Our target is the 4Fe-4S cluster-binding subunit of a molybdopterin oxidoreductase from Clostridia, or possibly one domain of it: MIKEIICDKCNKKCILGIDKYDDSIEVSGNLCNIGEEYANFKINNNKDIFTTLVRIKGANSNVISVKSTKPLDKKLWVECSKALSRLYVGAPMRQGDIVCKNILNTGVDIVSTKTMVRINK

Our starting design is a 92-residue minibinder: PSKQELFEFLVLGNMASAKYLDFGETKEDVGRELYSAVEKLEKEESTRLLEVVKKFLTDAAEIILNDNLTKTEKADLVGEHMWMTMDILENN

Modelled complex:
């Protein structure tokens, strides 16, 4: 798997190329070993903020974006997406409102990233 | 690609779409990300489910890049397409 990331650990802002193999990771583009360590940390950290779309009723859109409150294991993203795809939330929603608490028993909550007012028809 | 891997493409495509819709990334960057995912799938042996996921990624990119649509319209169209595609993957 090839990925580019920007190292922000020094003033040089290296653009790092990442090649992943079964048990190893090769890093290119680093000017120092800090960049290599940073790339390995990012790749070996299989967690990141998860975002997706959820259905909403009573708003001027049928969709609201949501995010995890903490990094969520990437191995769980498909199952989290499946779980959230079955969910309908209701307007009003405020940014930060909990959409799903403790998703898949991870201790991580899913919150709205957007405020949506209720519309009356 | 396995069904799980196709789900991963769908999930990542939806995350890219959300980055444009609510996280301030440009339509051009997100469109490029979606088309890059399509290109990866084009290198694989075609299956019905692979083509369904490719169609979602392609249509999402076209929706996002369409300057005649508001962000609300883009969100509704992408969301509807994503859920339809997810249903197909789950049931096949």

The site centers on target strands carrying Thr51 to Arg55, Val63 and Ser65, flanked by loops and by a helix running through Trp77, Val78 and Arg86. The binder meets it with its first and fourth helices. Every structure and outcome here is computed, and none is measured.

We begin with V11M and G79L. In the binder's first helix, Val11 rests on target Val78; in its fourth, Gly79 grazes target Leu53 and Val63. Predicted binding under this pair is severely impaired. Met11 adds target Ser81 and Leu79 presses on Arg55 and Val63, but other first-helix residues lose contacts with target Trp77 and Val78. The extra bulk may wedge the binder away, though either mutation could be responsible.

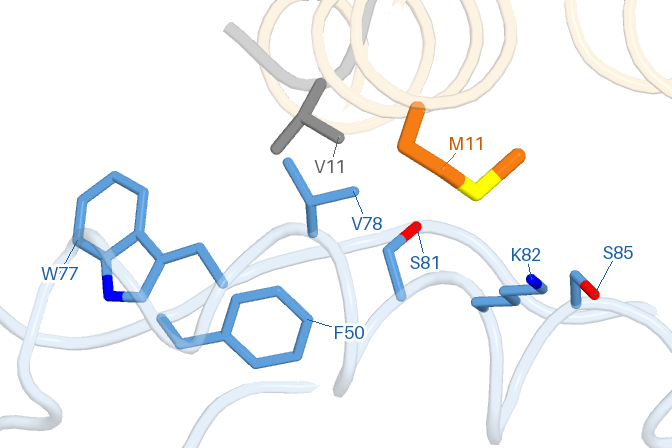
V11M near target Trp77, Val78 and Ser81, with the old side chain gray, the new one orange and target residues blue. Dashes in these pictures mark polar contacts in a single prediction; some don't hold up in repeat predictions, and the text doesn't count them.

The next trial combines L12D and A75Y, where Leu12 lies against target Trp77 and Ala75 against target Val63. The computed outcome is a loss. Tyr75 extends its reach to target Leu53 and Lys114, while Asp12 has no steady partner. Taking a hydrophobic neighbor from the tryptophan is a plausible cost, but we cannot separate it from the tyrosine's effect.

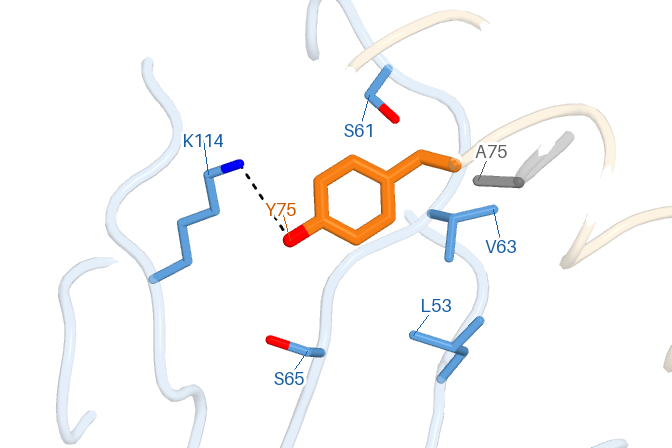
A75Y with target Leu53, Val63 and Lys114.

Now take D76N. Asp76, in the fourth helix, hydrogen bonds to target Ser61 and the backbone of Asn62. When the mutation enters the parent sequence, our best design so far, predicted binding holds steady. Asparagine makes the same bonds, suggesting that this loop has no need of the charge.

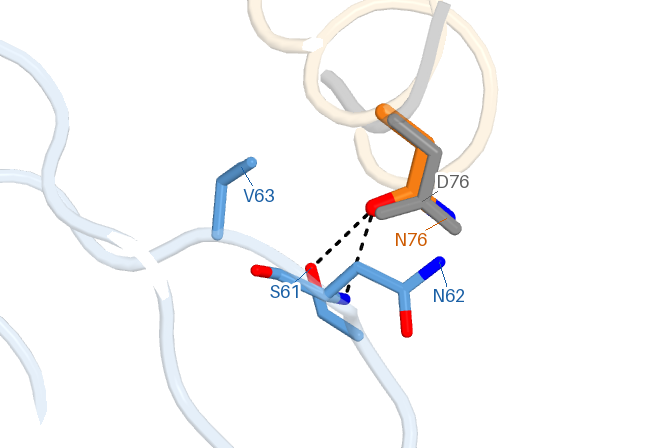
D76N beside target Ser61 and Asn62.

Farther along that helix, E90D shortens a glutamate that leans on target Lys82 and forms a salt bridge with Arg86. The modelled interaction is neither stronger nor weaker. Asp90 pairs with target Lys82 instead, apparently an even exchange.

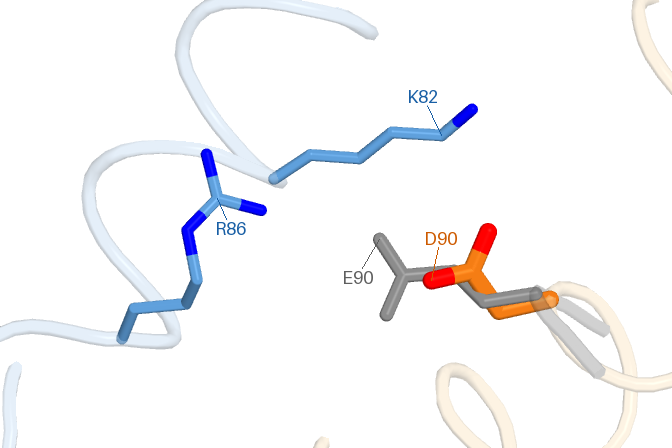
E90D with target Lys82 and Arg86.

Next, D76N returns alongside S36A. Asp76 bonds to the target loop as before, while Ser36, in the second helix, has no lasting target contact. Predicted binding is preserved. Asn76 again keeps the bonds, and Ala36 stays out of the interface. Our parent sequence is still the starting design.

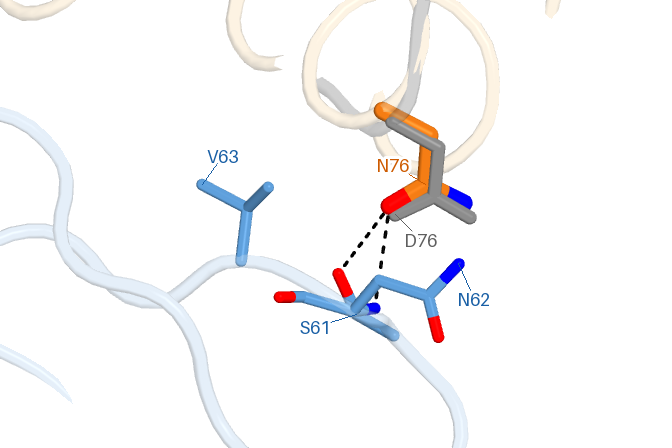
D76N near target Ser61, Asn62 and Val63.

Consider D22A with W83F. Asp22 hydrogen bonds to target Ser65 and pairs with Lys114; Trp83 covers target Val54, Arg55, Val63 and Ser85. The predicted outcome is an improvement, and both mutations join the parent sequence. Ala22 gives up those polar bonds, and Phe83 keeps its neighbors except Val63. Binder Asn14 loses its contacts, but Val11 gains target Trp77, and Met15 and Ala18 gain target Thr51. Smaller side chains may let the first helix settle more snugly, although neither mutation can take the credit alone.

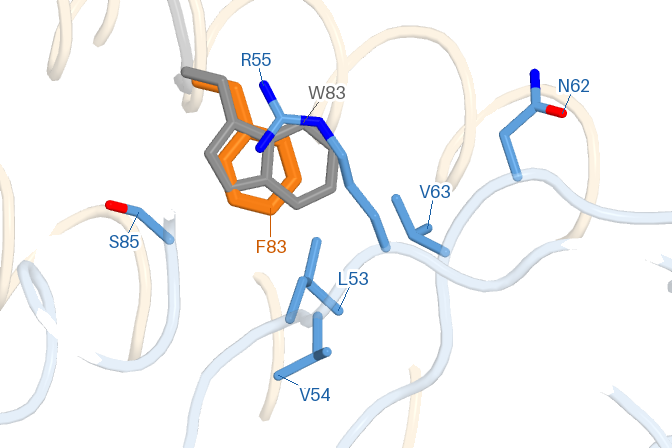
W83F among target Val54, Arg55, Val63 and Ser85.

F7V and E8V change neighbors in the first helix. Phe7 spans target Val78 and Lys82, and Glu8 only brushes that valine. With both introduced, computed binding declines. Val7 no longer reaches target Lys82, and Val8 remains peripheral. The lost ring is the likelier cause, though the pair leaves that unproven.

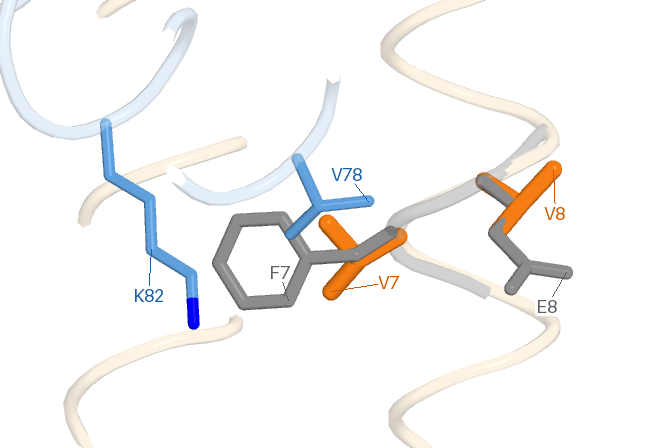
F7V and E8V facing target Val78 and Lys82.

Then come F23W and E90Q. Phe23 touches target Thr51, Lys67 and Thr113, and Glu90 has its bridge to target Arg86. Relative to the parent sequence, the predicted interaction is about as strong. Trp23 finds no stable contact, and Gln90 only skims the target helix, so the original contacts at both positions seem dispensable.

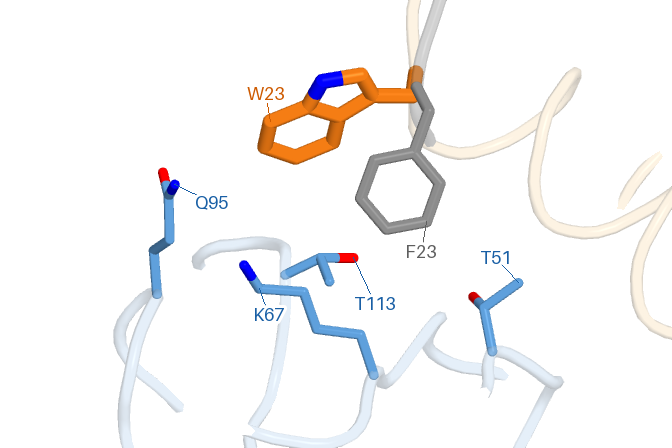
F23W near target Thr51, Lys67 and Thr113.

M82Y replaces a fourth-helix methionine that sits against target Leu53. Modelled binding under this mutation is improved, and we carry it forward. Tyr82 itself makes only glancing contact with target Thr52, Leu53 and Ser81, which hardly explains the gain. Elsewhere, binder Asn14 recovers its hydrogen bond to target Thr52, Val11 reaches target Ser81, and Ala18 takes over from Leu21 on target Leu53. The ring may therefore act indirectly, by adjusting how the first helix sits.

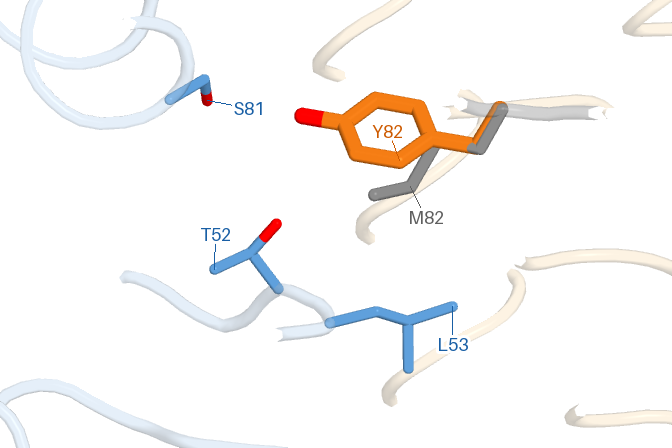
M82Y with target Thr52, Leu53 and Ser81.

V78I enlarges the binder's own Val78, which is just within reach of target Leu53. The computed outcome is no change. Isoleucine is equally marginal there, so the added carbon probably buries little more of the target.

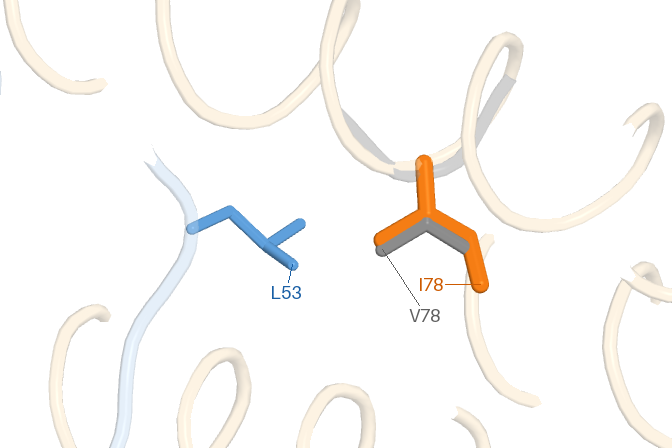
Binder mutation V78I beside target Leu53.

Back in the first helix, we have M15R and K19A. Met15 nestles among target Phe50, Thr51 and Trp77, and Lys19 touches that same threonine. When these enter the parent sequence, predicted binding holds steady. Arg15 leaves target Phe50 but forms a salt bridge with Asp48 and a hydrogen bond to the Ile49 backbone, while Ala19 scarcely reaches the target. New polar bonds may offset lost packing.

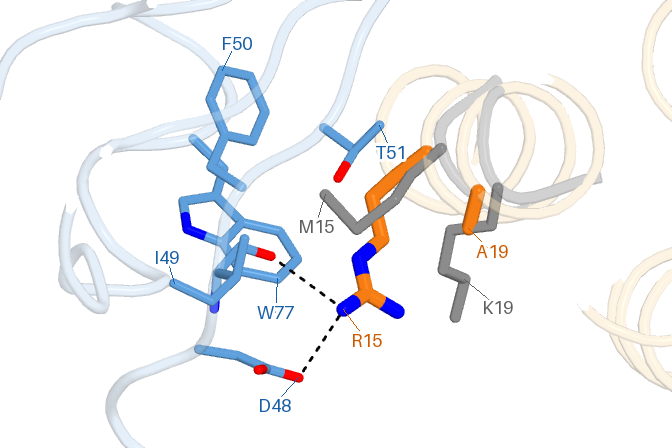
M15R and K19A with target Asp48, Ile49, Phe50, Thr51 and Trp77.

E90K reverses the charge of the glutamate facing target Lys82 and Arg86. The expected interaction is neither stronger nor weaker. Lys90 hydrogen bonds to target Ser85 and sits near the equally positive Arg86. Tolerating even this suggests that the original salt bridge contributes little.

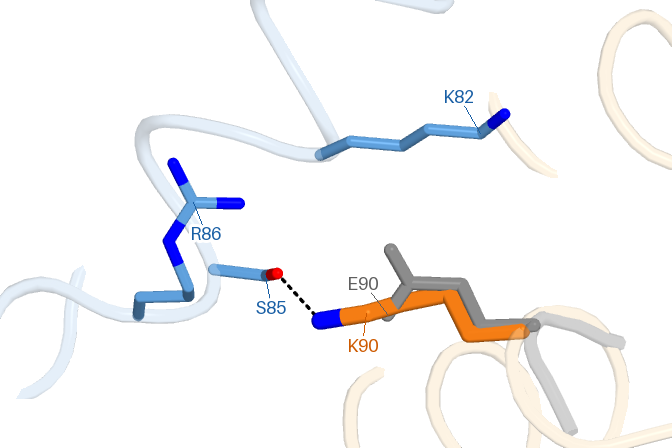
E90K near target Lys82, Ser85 and Arg86.

M15E and E90T alter the methionine on target Phe50, Thr51 and Trp77 together with that same bridging glutamate. Predicted binding is preserved. Glu15 keeps the methionine's neighbors, perhaps through the nonpolar stem of its side chain, and Thr90 falls out of steady contact.

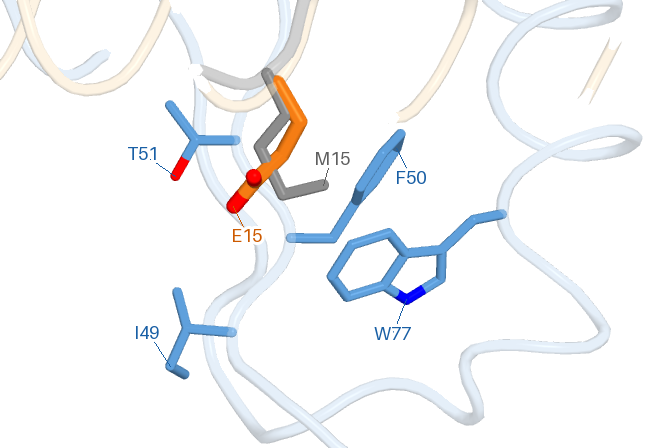
M15E among target Phe50, Thr51 and Trp77.

Now for A22N with F23Q. Ala22 and Phe23 both touch target Thr113, and the ring also meets Thr51 and Lys67. The modelled outcome is no change. Asn22 hydrogen bonds to target Ser65 and Thr113, while Gln23 disengages. Either the effects cancel, or this end of the helix matters little.

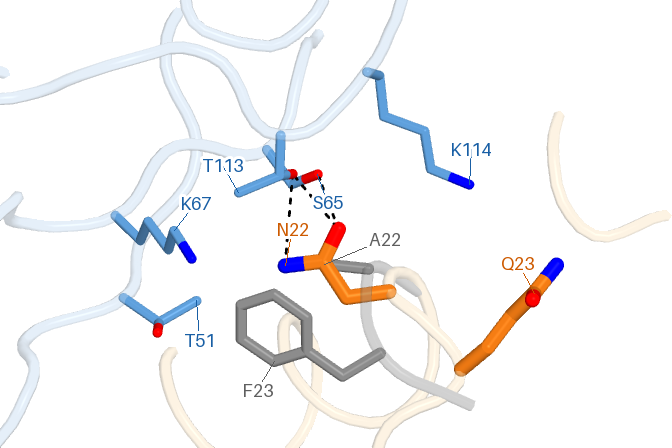
A22N and F23Q with target Thr51, Ser65, Lys67 and Thr113.

A18R and F83Y both face the central strand. Ala18 lies along target Thr51 to Leu53, and Phe83 over target Leu53 to Arg55 and Ser85. With the pair introduced, predicted binding declines. Arg18 adds a hydrogen bond to target Ser65, and Tyr83 adds one to the target's Leu53 backbone but loses Val54. Binder Val11 and Glu90 also lose some packing against the target helix. Accommodating larger polar groups may cost more than their bonds repay, though we cannot say at which position.

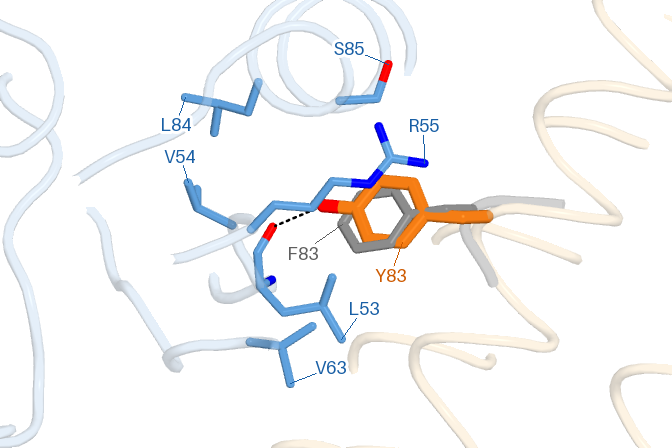
F83Y with target Leu53, Val54, Arg55 and Ser85.

We turn to D76L and Y82E. Asp76 bonds to target Ser61 and Asn62, and Tyr82 lightly contacts target Thr52, Leu53 and Ser81. Relative to the parent sequence, the computed interaction is much weaker. Leu76 still touches target Asn62, but its side chain cannot hydrogen bond, and Glu82 only grazes target Ser81. Binder Thr72 leaves target Ser61, and Ala18 leaves target Thr52 and Leu53. Losing the loop bonds and placing a charge near a hydrophobic patch could both contribute.

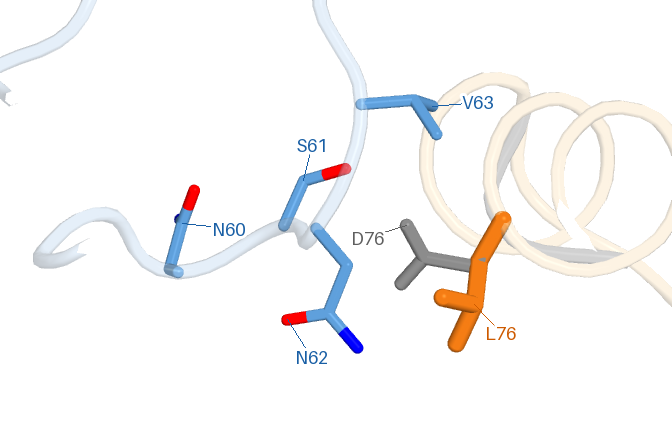
D76L beside target Ser61 and Asn62.

The best design overall carries D22A, W83F and M82Y, and is predicted to bind far better than the start, with a confidently modelled interface: PSKQELFEFLVLGNMASAKYLAFGETKEDVGRELYSAVEKLEKEESTRLLEVVKKFLTDAAEIILNDNLTKTEKADLVGEHYFMTMDILENN

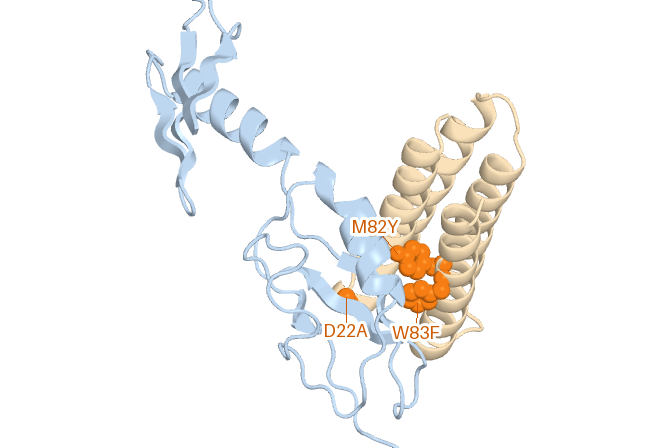
The final complex, with the target pale blue, the binder pale orange and side chains that differ from the start as orange spheres.

So what does this target want from a binder? Against target Trp77 and Val78, the predictions favor a hydrophobic face, supplied by binder Phe7, Val11 and Leu12. Over the central strand they favor tyrosine at binder position 82, the only gain isolated to one mutation, and phenylalanine at 83, which arrives with a small, neutral residue at 22. At the target's Ser61 loop, they favor a hydrogen bonding side chain at binder position 76, either aspartate or asparagine.

Binder positions 15, 23 and especially 90 appear forgiving, and extra polar bonds bring no dependable gain. The cautions all come from paired mutations, but the predictions argue against added bulk at binder positions 11 and 79, larger polar groups at 18 and 83, acids at 12 and 82, a shorter side chain at 7, a bulky one at 75, and a purely hydrophobic one at 76.